# Shaping a nanobody against a YcfA-like protein

The target was a small YcfA-like protein from Bacillota. The site in question spanned a set of beta strands, the loop joining two of them and a neighbouring helix, a surface where hydrophobic and charged side chains lie close together.

Target sequence: MPPKFGDLKRYCEKNGWVLVRSSDHWYYENVLAEGTVLRTKVSRAVHKEIPKQLWQRILKKQLKITEKEFWESL

Starting nanobody (VHH) sequence: EVQLLESGGGEVQPGGSLRLSCAASGFTFSLDPISWYRQAPGKQREWVSTILPTGTTAYAESVKGRFTISRDNAKNTLYLQMSSLRAEDTAVYYCAKPNYDENDPDGDNEVKNYWGQGTLVTVKP

Here is the predicted structure of the unmutated complex.
Amino acid sequence: MPPKFGDLKRYCEKNGWVLVRSSDHWYYENVLAEGTVLRTKVSRAVHKEIPKQLWQRILKKQLKITEKEFWESL
Amino acid sequence: EVQLLESGGGEVQPGGSLRLSCAASGFTFSLDPISWYRQAPGKQREWVSTILPTGTTAYAESVKGRFTISRDNAKNTLYLQMSSLRAEDTAVYYCAKPNYDENDPDGDNEVKNYWGQGTLVTVKP
Repeated sequence: MPPKFGDLKRYCEKNGWVLVRSSDHWYYENVLAEGTVLRTKVSRAVHKEIPKQLWQRILKKQLKITEKEFWESL
Repeated sequence: EVQLLESGGGEVQPGGSLRLSCAASGFTFSLDPISWYRQAPGKQREWVSTILPTGTTAYAESVKGRFTISRDNAKNTLYLQMSSLRAEDTAVYYCAKPNYDENDPDGDNEVKNYWGQGTLVTVKP
């Protein structure tokens, strides 16, 4: 089951992602141990579920974690 | 056009210090993370340090406590202050930034870096 955008925001703030821009969205960045800088952006519609296709892209391309890891890290 | 131009390399004795600079142009410097990498002869390029737009820094374990990354957004310049240099620090040092497409709201976070030409640091034996 996909999380809400508010869950993604909470994940970022609990897991070392840094809020780098706050505008139409919240923009977070994280520097991995090997130097890669990841970005994710979070809709301000915090109560809405993330659409399924977008959630799969967020996990695979942006956060670079499994869904299990996401829920365990909230 | 994005350009990154490193300078400040040279020869130094073990235990010495050196300050590298990277002059940046062609993008909004203050909005991007910027990194230093290095490549020793015969080795793969390795990450050294990153500074985020917020000023938050991260370092490779091999350089923690000896190297300090900083940025001057007014001058569009990245710095690496190196101290307590060792022979193992001999390498070509590169500055790098991610290539993000800020106009793609669903954009892919996997990006190629822009790279400078590099500046050589030699720590004498």

Residues are numbered sequentially along each chain, with no antibody numbering scheme. All structures and effects on binding came from computation, not from experiment. Each step applied one or two mutations to the parent sequence, meaning the best design up to that point, and was judged against it.

## The three binding loops

The first step was L to F at position 31, in CDR1. Predicted binding stayed put. Neither version of the nanobody could be placed reliably on the target, so there were no trustworthy contacts to compare. A larger, aromatic side chain here was not enough to define an interface.

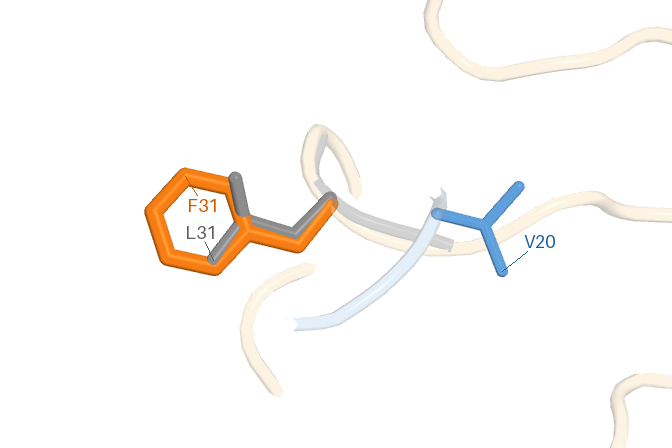
L to F at position 31 near target V20, with the old binder laid onto the new pose, the old side chain in gray, the new one in orange and the target in blue. Dashes in these pictures mark polar contacts in a single prediction; the text goes by what most predictions agree on, which may be fewer bonds.

Next came P to W at position 98, near the start of CDR3. Assessed against the target, this variant was predicted to bind about as strongly as the parent sequence. Trading a rigid proline for a bulky tryptophan is a big chemical change, yet the binding geometry remained uncertain.

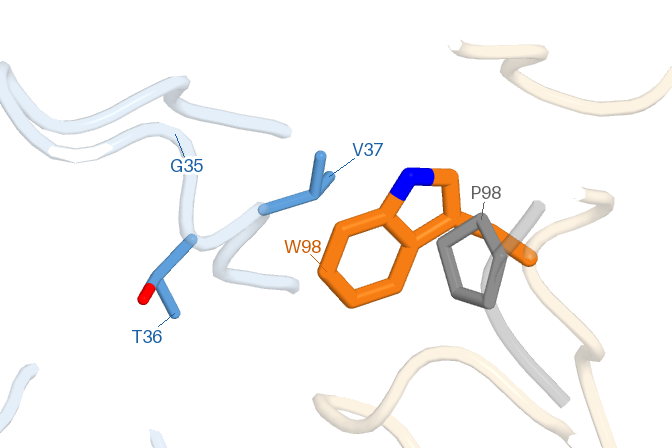
P to W at position 98, with target G35, T36 and V37.

Scoring of P to S at position 53, in CDR2, placed it far above the parent sequence in predicted binding. The nanobody now had a credible position on the target, although its S53 only grazed target V20. So light a contact does not explain the gain. Proline restricts the backbone and lacks an amide hydrogen, so serine may have let CDR2 take a shape that suited the target's strands. The mutation was carried forward.

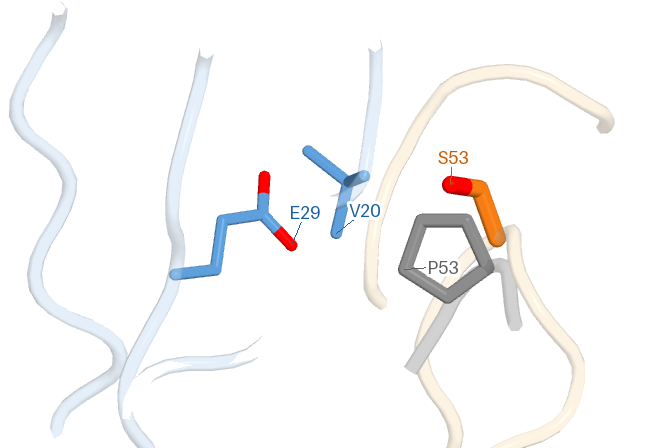
P to S at position 53, with target V20 and E29.

## CDR3 across the strands and helix

As a variant of that new parent sequence, G to Y at position 107 was a stronger predicted binder. The glycine had made no consistent contact, whereas the tyrosine lay against target Y27, R39, T40 and K41 on the strands and Q62 on the helix. A broad ring can cover both aromatic neighbours and the long carbon stems of arginine and lysine, which probably suited this spot.

The surrounding loop adjusted too. Binder D106 gained a backbone hydrogen bond to target Q62, and binder D108 formed a salt bridge with target K61. Binder N109 exchanged its side-chain hydrogen bond to the backbone of target K61 for one between the two backbones. Y107 was kept.

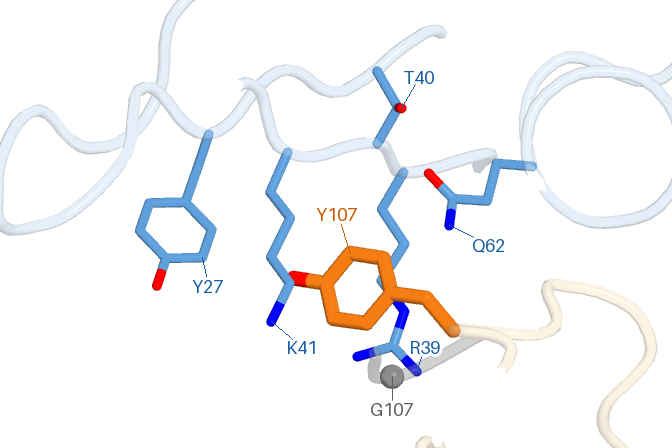
G to Y at position 107, with target Y27, R39, T40, K41 and Q62.

The short version for Y to W at position 100 together with P to D at position 105: likely no change in binding. Binder Y100 had hydrogen-bonded to the backbone of target V37 and rested on target R39. Tryptophan gave up that bond and spread over target E29, V37 and R39. At binder position 105, where proline had no lasting contact, aspartate just brushed target K41 and L54. The salt bridge from binder D108 to target K61 disappeared. Gains and losses may have cancelled, and neither mutation was kept.

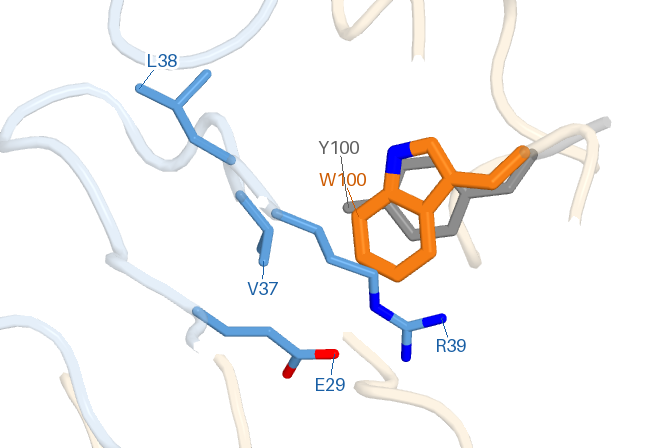
Y to W at position 100, with target E29, V37, L38 and R39.

With Y to R at position 100 and E to D at position 110, predicted binding went up. Arginine replaced the tyrosine's hydrogen bond with a salt bridge to target E29, and it still leaned on target R39 despite their shared positive charge. The shorter acid at binder position 110 preserved the salt bridge to target K64.

Nearby, binder D101 gained a backbone hydrogen bond to target R39, and binder E102 gained salt bridges to target R21 and R39, while binder P33 lost contact with target E29. Better charge pairing along this stretch is a plausible explanation, but neither mutation was tested alone, so the credit belongs to the pair. Both entered the parent sequence.

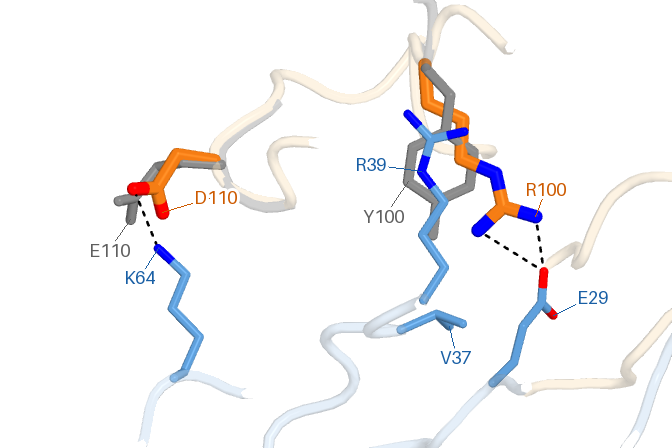
Y to R at position 100 and E to D at position 110, with target E29, V37, R39 and K64.

## Valines and arginines on the target's strands

The variant with T to V at position 56, in CDR2, was predicted to bind the target about as well as the parent sequence. Both side chains sat against target V18. Threonine and valine have nearly the same branched shape, which suggests that the hydroxyl mattered little here. Threonine stayed.

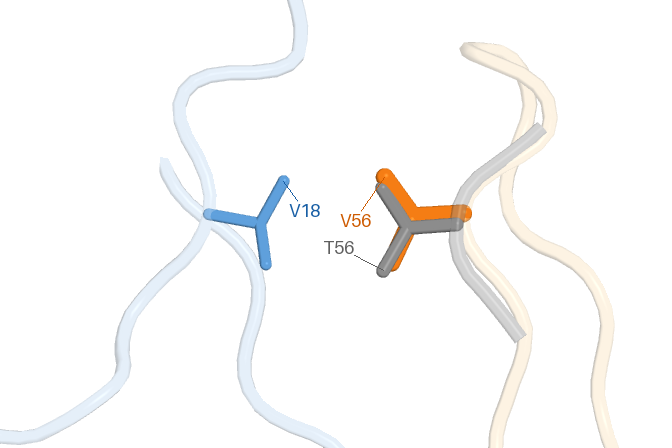
T to V at position 56, with target V18.

The calculations put E to V at position 102, in CDR3, far below the parent sequence. Glutamate had formed salt bridges with target R21 and R39, and valine hardly reached either. A short, neutral side chain offers nothing to balance neighbouring positive charges, which likely accounted for the large loss. The mutation was dropped.

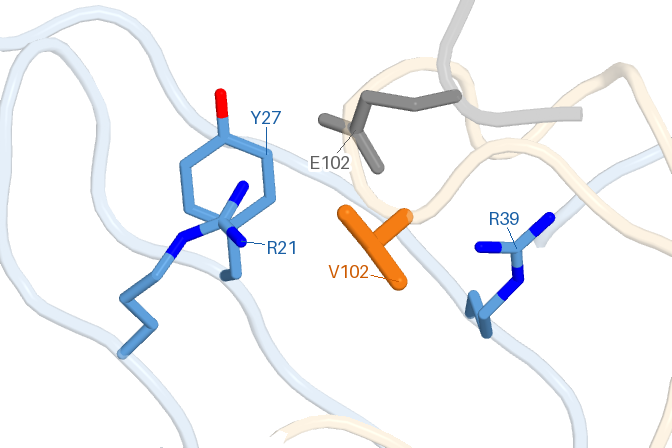
E to V at position 102, with target R21, Y27 and R39.

Combining T to K at position 54 with A to L at position 58, both in CDR2, gave a weaker predicted binder. Each position kept its partner, target V20 and target V31 respectively. However, binder L52 lost target V31 and picked up V20, and the binder's framework residue W47 lost target A33. The longer side chains may have nudged a close-fitting surface out of register, though their separate effects are unknown. Neither was kept.

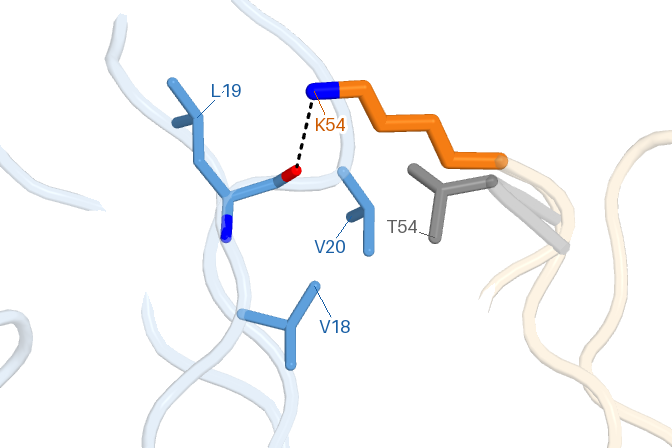
T to K at position 54, with target V18, L19 and V20.

## Around target R39 and Q62

For P to Y at position 105, the forecast was simple: likely much worse binding. In the parent sequence, this proline only skimmed target R57. The tyrosine settled against target Y27, R39, T40 and K41 and made a backbone hydrogen bond to target Q62, but this was the very surface that binder Y107 had occupied.

Binder D32 gained a salt bridge to target R39, while the bridges from binder R100 to target E29 and from binder E102 to target R39 broke. Binder D106 also stopped resting on target R57. The loop appears to have rearranged, a reminder that a residue can gain contacts at the expense of the whole interface. Proline stayed.

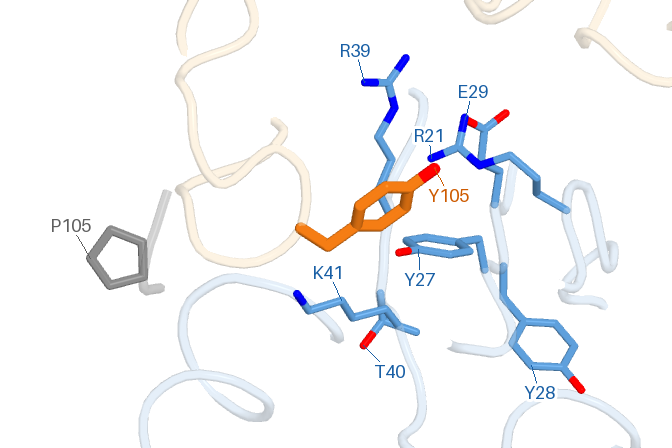
P to Y at position 105, with the old binder laid onto the new pose and target residues including Y27, R39, T40 and K41.

Modelled binding went down with N to Q at position 109. The asparagine had nestled against target L38 and R39, hydrogen-bonded to the backbones of target R39 and Q62, and paired its own backbone with that of target K61. Glutamine held on to the strand but lost both links to the helix. Binder D108 gained a salt bridge to target K64, and binder D106 lost its packing against target R57. One extra methylene probably made the amide too long to join strand and helix, and the mutation was left behind.

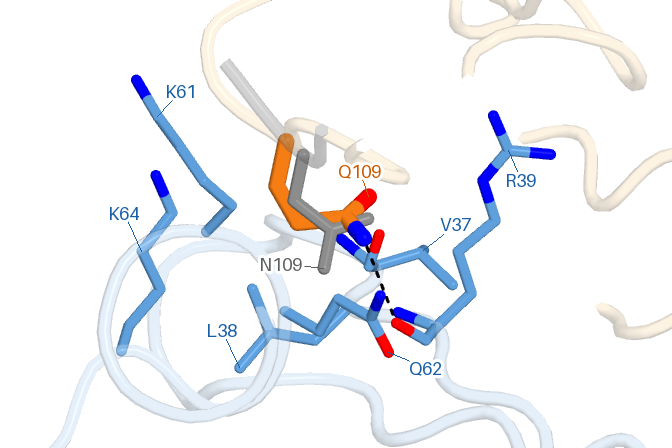
N to Q at position 109, with target L38, R39, K61, Q62 and K64.

When Y to Q at position 107 was assessed, the variant was expected to bind less strongly than the parent sequence. The tyrosine's broad footprint shrank to a glancing contact with target R39. Binder E102 lost its salt bridge to target R21 and binder D106 its hydrogen bond to target Q62, although binder N109 added a bond to the backbone of target K61. Since glycine and glutamine both fell short, the ring seems to have filled this surface and steadied its neighbours. Tyrosine was retained.

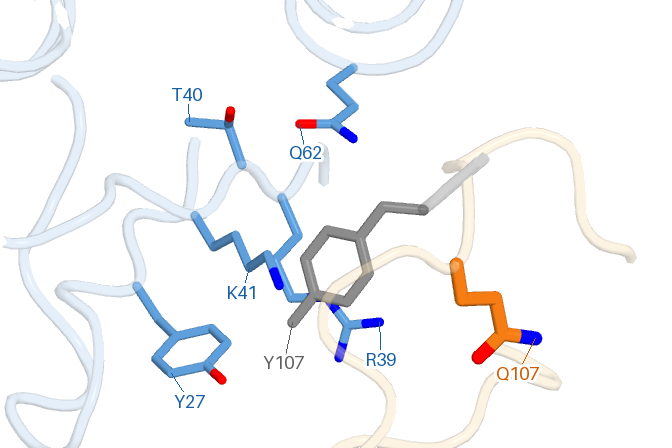
Y to Q at position 107, with target Y27, R39, T40, K41 and Q62.

## The CDR2 face and the polar side chains of CDR3

Scoring placed T to Q at position 50, paired with E to W at position 102, far below the parent sequence in predicted binding. Binder T50 had touched target V31, and binder E102 had paired with target R21 and R39. With both replaced, the complex could no longer be modelled reliably. Losing the acid fits the earlier result with valine, but the glutamine in CDR2 may have contributed too. Both mutations were discarded.

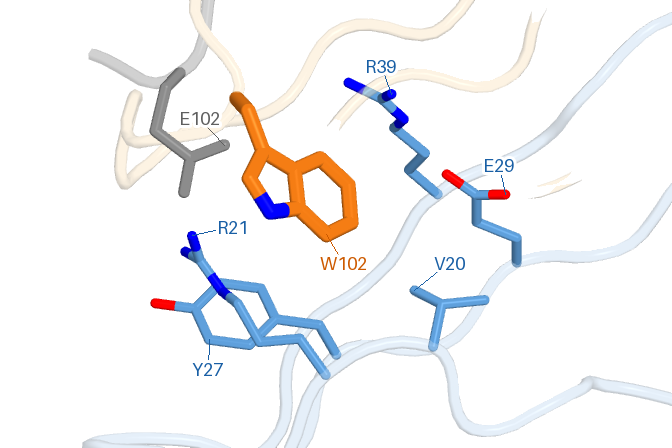
E to W at position 102, with target V20, R21, Y27, E29 and R39.

As a variant of the parent sequence, T to V at position 54 was predicted to be about equally effective. Either residue lay against target V20. As at binder position 56, a small branched side chain seemed sufficient with or without a hydroxyl, and the parent sequence was unchanged.

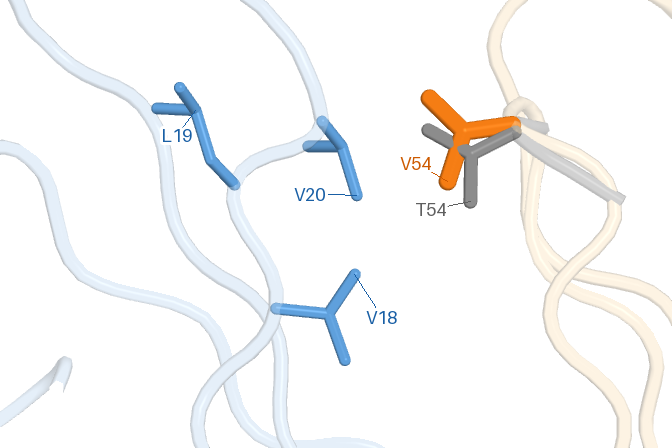
T to V at position 54, with target V18, L19 and V20.

In brief, N to D at position 109 meant likely worse binding. Aspartate gave up the asparagine's packing and hydrogen bonds for a salt bridge to target K64. Binder D110 lost its own bridge to that lysine, and binder E102 lost its bridge to target R21. Aspartate matches asparagine in size, but its charged side chain cannot donate hydrogen bonds. Together with the glutamine result, this suggests that the position needed both an amide and a short reach. Asparagine stayed.

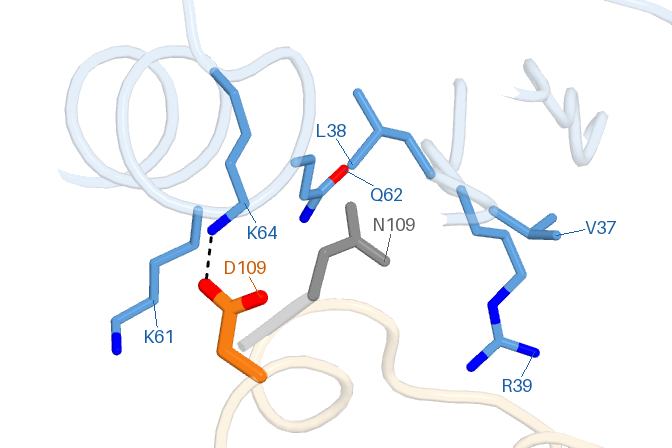
N to D at position 109, with target L38, R39, K61, Q62 and K64.

With T to V at position 54 and D to S at position 101, computed binding held steady. The valine again met target V20. Serine kept the hydrogen bond to target R39, which came from the binder's backbone and so presumably depended little on the side chain. Binder E102 lost its salt bridge to target R39 at no evident cost, so that bridge alone did not seem essential. Neither mutation was adopted.

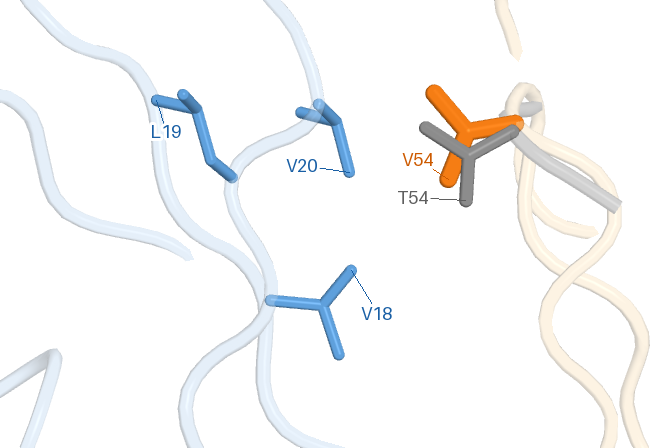
T to V at position 54, shown beside target V18, L19 and V20.

## The target's helix and adjoining strands

The variant carrying D to Y at position 106 was predicted to bind far less strongly than the parent sequence. Aspartate had lain against target R57, formed a salt bridge with it and made a backbone hydrogen bond to target Q62. Tyrosine traded all of this for contact with target L54. New links from binder N109 and D110 to target K61 did not make up the difference. The acid probably helped fasten CDR3 to the helix, and it was retained.

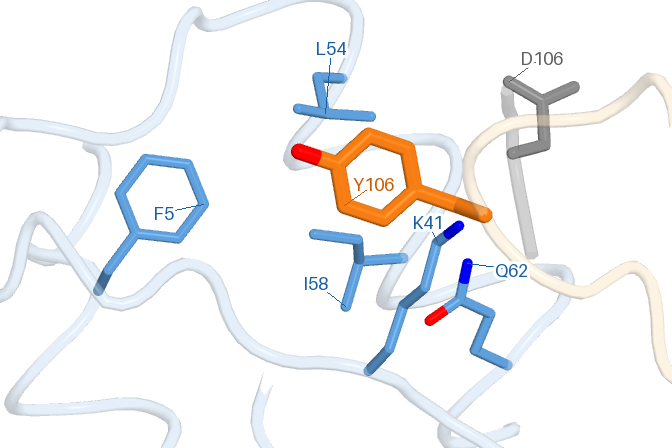
D to Y at position 106, with the old binder laid onto the new pose and target F5, K41, L54, I58 and Q62.

The calculations ranked L to N at position 52, combined with N to Q at position 109, far below the parent sequence. Binder L52 had covered target V18 and V31; asparagine kept only V31 and added a hydrogen bond to target E29. Binder Q109 retained just a contact with target L38. Binder T50 gained a hydrogen bond to the backbone of target G35, but binder W47 and A58 came away from target V31, and binder T56 from target V18.

The glutamine had already been unfavourable alone. The larger drop here suggests that a polar residue in the hydrophobic patch added to the damage. Neither mutation was kept.

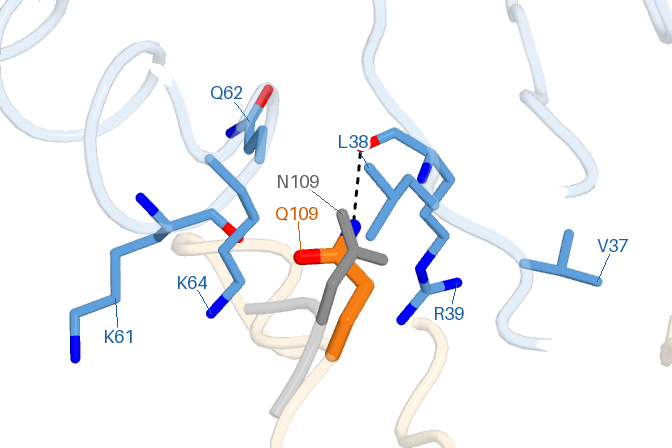
N to Q at position 109, with target V37, L38, R39, K61, Q62 and K64.

## What this target wants from a binder

The best design carried P to S at position 53, Y to R at position 100, G to Y at position 107 and E to D at position 110. It had a confidently modelled interface and was predicted to bind far better than the starting nanobody.

Final sequence: EVQLLESGGGEVQPGGSLRLSCAASGFTFSLDPISWYRQAPGKQREWVSTILSTGTTAYAESVKGRFTISRDNAKNTLYLQMSSLRAEDTAVYYCAKPNRDENDPDYDNDVKNYWGQGTLVTVKP

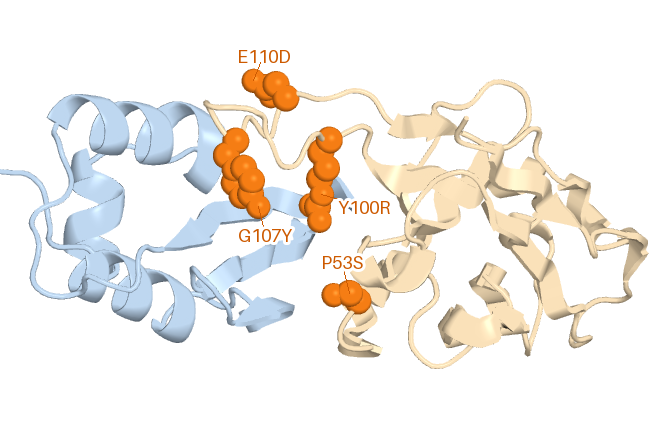
The final complex, with the target in pale blue, the binder in pale orange and the side chains that differ from the start as orange spheres.

Over target V18, V20 and V31, the predictions favored a close, largely hydrophobic fit from binder W47 and L52, surrounded by small residues at positions 50, 54, 56 and 58. Threonine and valine served equally at 54 and 56. Serine was strongly preferred to proline at binder position 53, probably for the sake of loop shape.

In CDR3, they favored acids at 102, facing target R21 and R39, and at 106, facing target R57. They also favored a tyrosine at 107 and an asparagine at 109, each reaching both strand and helix. Binder R100 and D110, opposite target E29 and K64, were preferred as a pair, while position 101 worked through its backbone and tolerated serine.

The predictions argued against replacing the acids at binder positions 102 and 106 with hydrophobic or aromatic residues, removing the ring at 107, adding a competing ring at 105, or lengthening or charging the side chain at 109. Less directly, since those mutations came in pairs, they also argued against crowding the CDR2 face with long side chains or making its leucine polar.